# Fitting an antibody to the charged and greasy face of a DUF2693 protein

Charged side chains give up favorable contacts with water when they are buried, while greasy ones benefit from being covered. This site on a DUF2693 domain-containing protein from Bacteroidales mixes both kinds across its strands and helices, so an antibody must handle the two chemistries at once.

Target sequence: MKKQVTVTKENREFLEKAFKVSSVMIWKALTFESDTDLARRIRKLAVERGGIEMCFCPVLETMHDSDGYMRQYLPNGVMLEFNKNDGNGSVFFKGKEVRHYDQVMVSEIKFIQGWAMTLK

Starting antibody Fv: VH: EVQLVESGGGLVQPGRSLRLSCTASGFTLSKYQMSWVRQAPGKGLEWVAEITRSKRNGHTEYAESVKGRFTISRDDSKSIVYLQMNSLRTEDTALYYCTRATISSVRDDSRIGFSMDVWGKGTTVTVSS VL: DIQMTQSPSSVSASVGDRVTITCRASQSIYYFLNWYQQKPGKAPKLLIYAADNLASGVPSRFSGSGSGTDFTLTISSLQPEDFASYFCQQYLDLSWTFGGGTKVEME

Backbone model:
């Protein structure tokens, strides 16, 4: 299970300037790849400025099925289903579609995973 | 061009039933999650029910205040969403809106939005002796 | 259910005023919060999504902020068309909930 603090582009740039560190150092702090005193201070300020700590599973069993769907199975029993041709995405929990996205960009999948991991 | 039009509201006595209809036009209803939201006179908004796509073993969810009494359904071939309201109470008196939910992408790819982007004009239900 | 507490319930303001409306969730909803505007006699309209993103066509005088449990909608300089009711709504849970609303009235 991986954690990260999600921030806007504007706040990421603010953090780089405020701490006078590289974008790599900010990335390491926000993704919990670093746990130095500096990294903890970066995360604290990020949260104070509206950043959100989210827990998601980046290690997924991805299946490219013959029906044109990409499927991912999350540890909490969620199944994510994405149509590679038209961008439709669905979140299934306990055998039912609980949320549907009519257009999903690849860059958005990780945030859908983050929300889906909150389901109980 | 995208439009939701509610109908079927009226004056009914407590304990009776009423069915609301929501006709969708300008988009393919079967591709969208739909909801009902109500507003009592002079009061705020209350989410009532939602339904995902029926074709994919769709989920229904209800507010606690209506669970067991109201049923949301859809007929995608007719582009209609229904709200069957049974055992009506005076506190169910409200203007009932039909809504469409959709993804709202953010500009900097930092978040994911999901919101009711289309609302109908509403249909009024009055439950009174 | 996630309870959304909105304050104030009403505010009297003049054109040009800065108006601040707050919304508090009974548990963390991360950024999963929308703001809607409702003018008298009209259906609500999406104003802000994902806590701080302006919906299409919404003027830049509107801004949203906050995360976790505490959220704020700000109108930096109130205009005549902004006299309306404002509602927050969480979408973390499958059972959505709205705040009680804030009516912005002409002083």
């Amino acid at each position: 299970m991986k954690k990260q603090v999600t921030v806007t582009k504007e706040n990421r740039e603010f953090l780089e300037k405020a701490f006078k560190v590289s974008s790599v150092m900010i990335w390491k702090a926000l993704t919990f790849e670093s746990d130095t005193d500096l990294a903890r201070r970066i995360r604290k300020l990020a949260v104070e400025r509206g950043g959100i700590e989210m827990c998601f599973c980046p290690v997924l069993e991805t299946m490219h099925d013959s029906d044109g769907y990409m499927r991912q199975y999350l540890p909490n029993g969620v199944m994510l289903e994405f149509n590679k041709n038209d961008g439709n995405g669905s979140v299934f929990f306990k055998g039912k579609e609980v949320r549907h996205y009519d257009q999903v960009m690849v860059s958005e999948i990780k945030f859908i995973q983050g929300w889906a991991m909150t389901l109980k | 061009e995208v439009q939701l039009v509610e109908s079927g509201g009226g004056l009914v006595q407590p304990g009776r039933s009423l069915r609301l209809s929501c006709t969708a036009s300008g988009f393919t209803l079967s591709k969208y999650q739909m909801s009902w939201v109500r507003q009592a006179p002079g009061k705020g908004l209350e989410w009532v029910a939602e339904i995902t796509r029926s074709k994919r073993n769709g989920h229904t969810e209800y507010a606690e205040s209506v669970k067991g009494r109201f049923t949301i359904s859809r007929d995608d071939s007719k582009s209609i969403v229904y709200l069957q309201m049974n055992s009506l109470r005076t506190e169910d008196t409200a203007l009932y809106y039909c809504t469409r939910a959709t993804i709202s992408s953010v500009r900097d790819d930092s978040r994911i939005g999901f919101s009711m982007d289309v609302w109908g004009k509403g249909t009024t239900v009055t439950v009174s002796s | 259910d996630i309870q959304m507490t909105q304050s104030p319930s009403s505010v009297s303001a003049s054109v040009g005023d800065r108006v601040t409306i707050t919304c508090r969730a009974s548990q963390s909803i991360y950024y999963f919060l929308n703001w809607y505007q409702q003018k008298p006699g009209k259906a609500p309209k999406l104003l802000i999504y994902a806590a701080d993103n302006l919906a299409s066509g919404v003027p830049s005088r509107f801004s949203g902020s906050g995360s976790g449990t505490d959220f704020t909608l700000t109108i930096s300089s109130l205009q005549p068309e902004d006299f309306a009711s404002y509602f927050c709504q969480q979408y973390l849970d499958l059972s959505w909930t709205f705040g009680g609303g804030t009516k912005v009235e002409m002083e």

Residues are numbered sequentially along each chain, not by an antibody numbering scheme. All structures and binding outcomes here are computer predictions, not measurements.

## Heavy CDR-H3 and CDR-H1

Problem: Would the heavy T102I variant be predicted to bind better or worse than the starting design?

Solution: Worse, in the prediction. Heavy Thr102 in CDR-H3 hydrogen bonds to target Asp102, and isoleucine has no hydroxyl to do the same. The variant yields no reliable structure, so blaming the lost bond is an inference. Threonine stays.

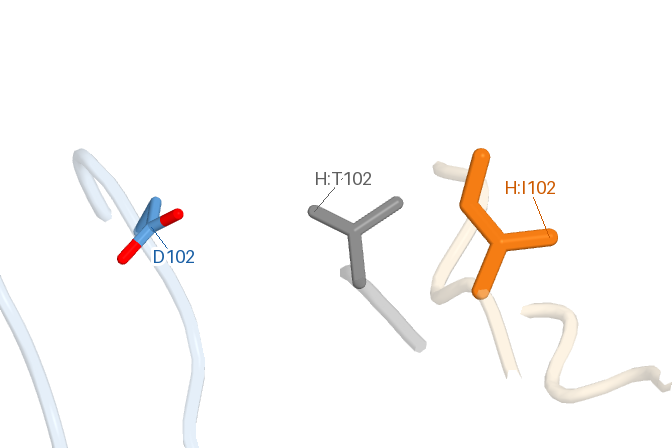
Heavy T102I beside target Asp102, with the old side chain gray, the new one orange and the target blue. Dashes in these pictures mark polar contacts in a single prediction; the text follows the consensus of the predictions, so the two can differ.

Problem: Is heavy Q33Y a predicted gain-of-affinity change?

Solution: No, it sharply reduces predicted affinity. Heavy Gln33 in CDR-H1 only grazes target Val98, Arg99 and His100. The tyrosine variant cannot be placed with confidence, perhaps because a rigid ring needs more room than this strand leaves. Glutamine stays.

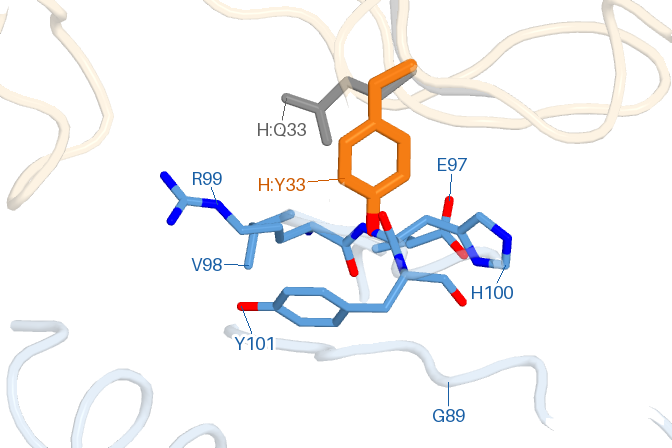
Heavy Q33Y laid onto the earlier pose, near target Val98, Arg99 and His100.

Problem: Up, down or flat: how does heavy S110G affect predicted binding?

Solution: Up. Heavy Ser110 in CDR-H3 brushes target Thr6, Val7, Thr8 and Phe111, while glycine lies lightly against target Ser107, Glu108 and Phe111. The gains appear elsewhere: heavy Arg111 now rests on target Phe111, and light Tyr30 on target Glu53. Lacking a side chain, glycine may let the loop settle against the helix. The change is carried forward.

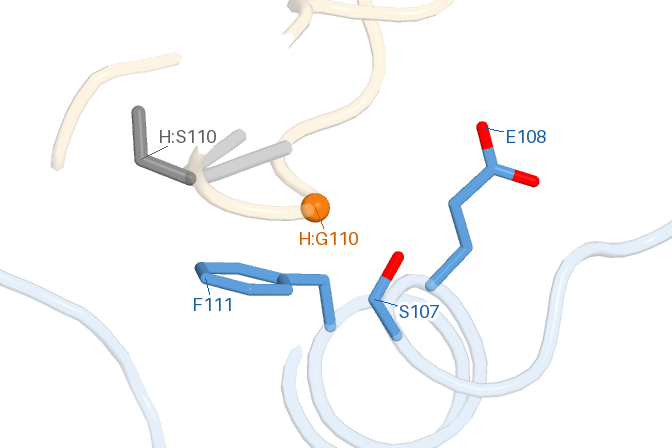
Heavy S110G, with the old binder laid onto the new pose, near target Ser107, Glu108 and Phe111.

Problem: Would heavy S105R be expected to bind better or worse than the best design so far?

Solution: Better, as modelled. Heavy Ser105 hydrogen bonds to target Glu108. Arginine lies against that glutamate, forms a salt bridge with it, and hydrogen bonds to the backbone of target Asp102 and Gln103. Its reach, positive charge and multiple donors probably suit this acidic patch. Arginine is kept.

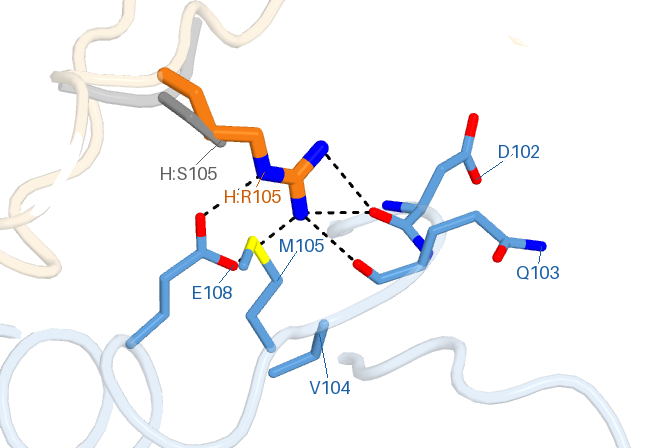
Heavy S105R with target Asp102, Gln103 and Glu108.

## Around target Ile52 and Phe111

Problem: Does light Y31L bring a gain in computed affinity?

Solution: No, computed affinity is about unchanged. Light Tyr31 in CDR-L1 sits against target Ile52 and Phe111, and leucine against Gly50 and Ile52. Heavy Ile112 and light Phe32 take up contact with target Phe111, while light Ser28 loses its hydrogen bond to target Glu53. The gains and losses seem to cancel, and tyrosine stays.

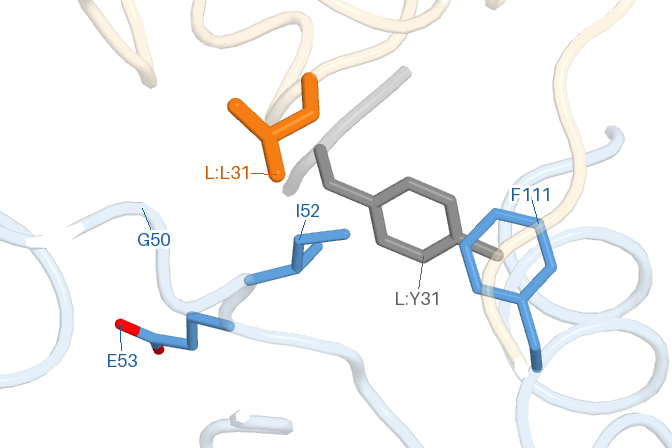
Light Y31L among target Gly50, Ile52, Glu53 and Phe111.

Problem: Does heavy D109T send modelled binding up or down, or leave it flat?

Solution: Down. Heavy Asp109 skims target Ile52 and Phe111, and threonine is similarly loose near target Thr8, Arg49 and Phe111. However, heavy Arg111 loses its packing against target Ile52 and Phe111, as does heavy Ile112 against target Glu108. Threonine branches close to the backbone, which may disturb the loop's shape. Aspartate stays.

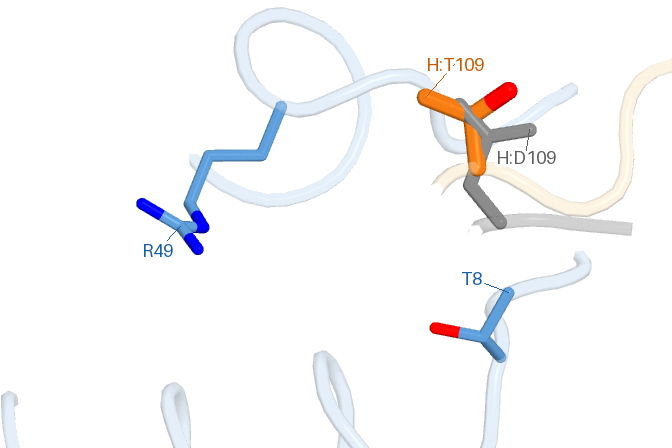
Heavy D109T, with the old binder laid onto the new pose, near target Thr8 and Arg49.

## CDR-L3 and target Arg99

Problem: Would light Y91D be predicted to bind better or worse than the best design so far?

Solution: Better, by prediction. Light Tyr91 has only glancing contact with target Arg99 and Trp115, and aspartate merely brushes Trp115. Yet target Arg99 gains a hydrogen bond with heavy Gln33 and a salt bridge with heavy Glu50, and heavy Ile103 meets target Asp102. Trading a bulky ring for a small acid may give that arginine the room and electrostatic setting to engage the heavy chain. The change is carried forward.

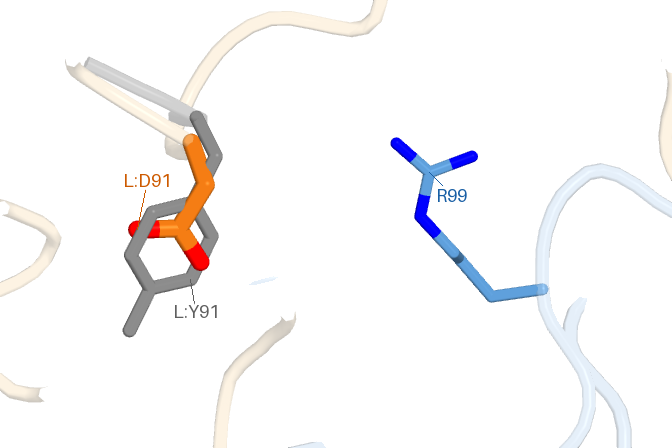
Light Y91D beside target Arg99.

## Along CDR-H3 and CDR-L1

Problem: Is heavy D109Y expected to raise affinity?

Solution: No, expected affinity stays about level. Heavy Asp109 makes only faint contacts, whereas tyrosine leans on target Val7 and Thr8. Heavy Arg105 gains a salt bridge to target Asp102, but heavy Ile103, light Ser28 and light Tyr30 each lose a contact. Since a large ring is tolerated, threonine's earlier cost probably reflects shape more than size or lost charge. Aspartate remains.

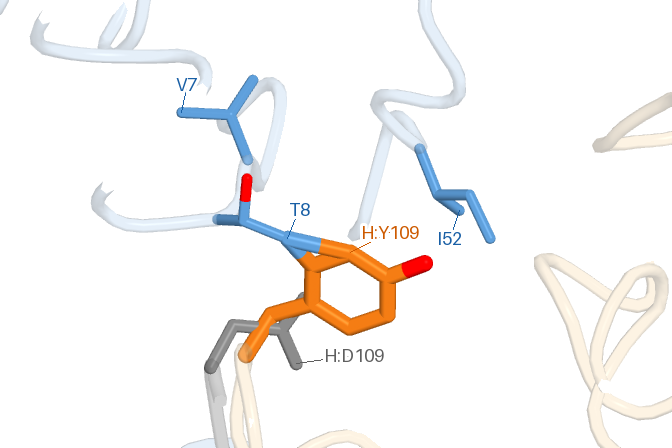
Heavy D109Y with target Val7, Thr8 and Ile52.

Problem: Up, down or flat: what does light S28R do to predicted binding?

Solution: Flat. Light Ser28 hydrogen bonds to target Glu53. Arginine only grazes that glutamate, forming no salt bridge, and light Tyr30 loses its packing with target Lys3 and Cys55. Nearby opposite charges do not necessarily pair. Serine stays.

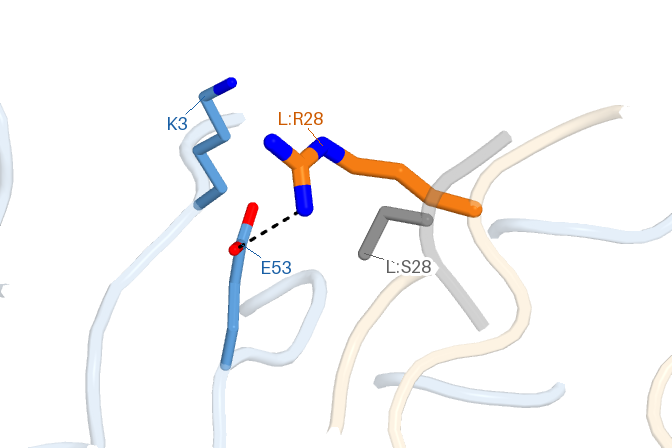
Light S28R near target Lys3 and Glu53.

Problem: Would heavy R105Y be modelled as binding better or worse than the best design so far?

Solution: Far worse, as modelled. Heavy Arg105 links target Glu108 to the backbone of target Asp102 and Gln103. No trustworthy pose emerges with tyrosine, but a neutral ring with one hydroxyl is unlikely to reproduce that network. Arginine is retained.

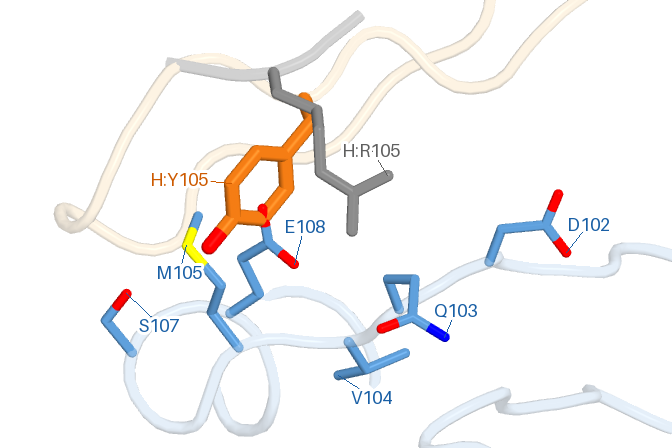
Heavy R105Y laid onto the earlier pose, near target Asp102, Gln103 and Glu108.

Problem: Is heavy G110T a gain in predicted affinity?

Solution: No, predicted affinity falls. Threonine presses on target Ser107 and Phe111, which heavy Gly110 only skims, and heavy Arg105 gains contacts too. Meanwhile, heavy Ile103, heavy Arg111 and light Ser28 lose contacts with target Asp102, Ile52 and Glu53, respectively. Glycine has outranked both serine and threonine, suggesting that the loop's fit matters more than local packing. Glycine stays.

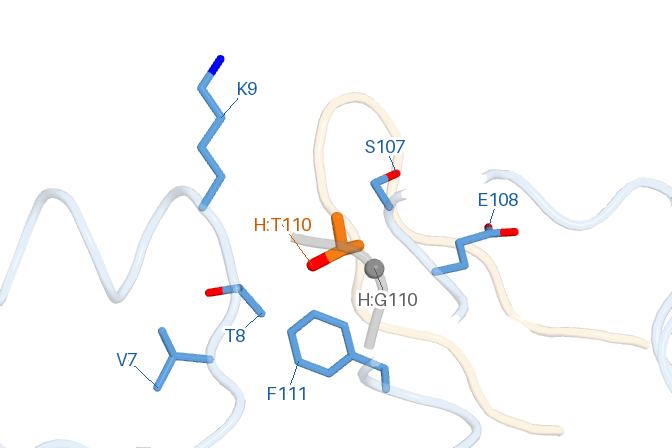
Heavy G110T beside target Ser107, Glu108 and Phe111.

Problem: With light Y31T, is computed binding up, down or flat?

Solution: Down, by a wide margin. Light Tyr31 rests on target Phe111, and the threonine variant has no dependable structure. Leucine was tolerated in an earlier trial, so a ring seems optional, but threonine may be too short and polar for this greasy patch. Tyrosine remains.

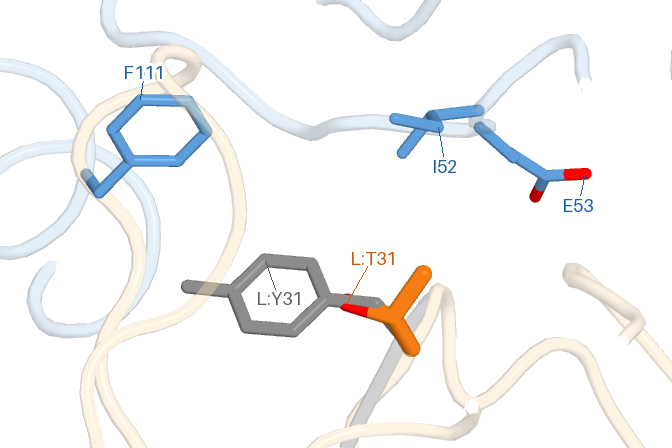
Light Y31T laid onto the earlier pose, near target Ile52, Glu53 and Phe111.

Problem: Would light S28D be expected to bind better or worse than the best design so far?

Solution: Neither; the prediction is about the same. Aspartate gives up serine's hydrogen bond to target Glu53 and finds no lasting partner, while light Tyr30 again loses target Lys3 and Cys55. With either charge tolerated, this position probably contributes little. Serine is kept.

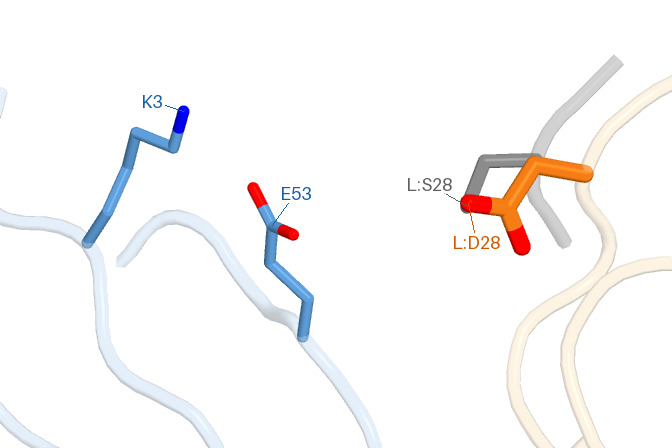
Light S28D near target Lys3 and Glu53.

## CDR-L3 and target Trp115

Problem: Is light L94W a gain-of-affinity change in the model?

Solution: No, it greatly reduces modelled affinity. Light Leu94 nestles among target Val98, Trp115 and Leu119. Tryptophan trades Trp115 for target Phe93, and the pose shifts. Target Arg99 loses its bonds to heavy Gln33 and Glu50, and heavy Arg111 comes off target Ile52. The larger ring probably levers the antibody out of position. Leucine stays.

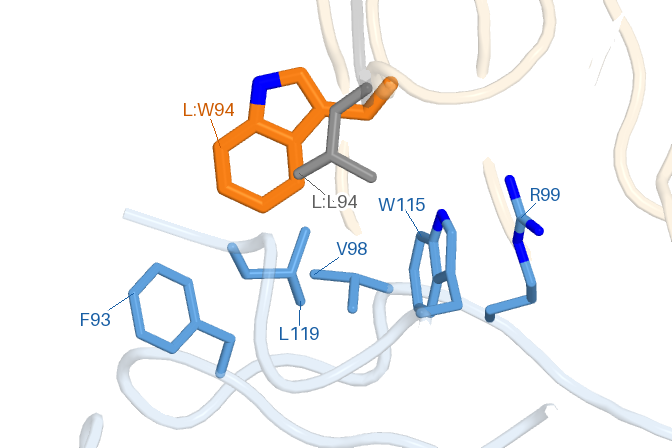
Light L94W among target Phe93, Val98, Arg99, Trp115 and Leu119.

## The whole interface

The best design overall combines heavy S110G + heavy S105R + light Y91D and is predicted to bind far better than the start, with a confidently modelled interface.

Final sequence: VH: EVQLVESGGGLVQPGRSLRLSCTASGFTLSKYQMSWVRQAPGKGLEWVAEITRSKRNGHTEYAESVKGRFTISRDDSKSIVYLQMNSLRTEDTALYYCTRATISRVRDDGRIGFSMDVWGKGTTVTVSS VL: DIQMTQSPSSVSASVGDRVTITCRASQSIYYFLNWYQQKPGKAPKLLIYAADNLASGVPSRFSGSGSGTDFTLTISSLQPEDFASYFCQQDLDLSWTFGGGTKVEME

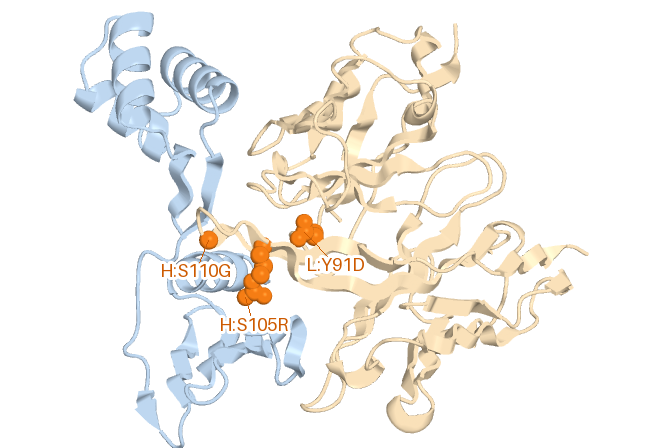
The final complex, with the target pale blue, the binder pale orange and side chains that differ from the start as orange spheres.

The predictions favor polar partners for the target's charges: arginine at heavy 105 for target Glu108, threonine over isoleucine at heavy 102, and heavy Gln33 and Glu50 for target Arg99, apparently helped by a small acid at light 91. Heavy Arg53 and Arg56 also form salt bridges with target Glu97 and Glu81, though no trial tests them.

On the greasy patches, the predictions favor a matched size: leucine at light 94, and a sizeable hydrophobic side chain such as tyrosine or leucine at light 31. Glycine suits heavy 110, while light 28 accepts either charge. They argue against tyrosine at heavy 33 or 105, tryptophan at light 94, and threonine at heavy 109, heavy 110 or light 31.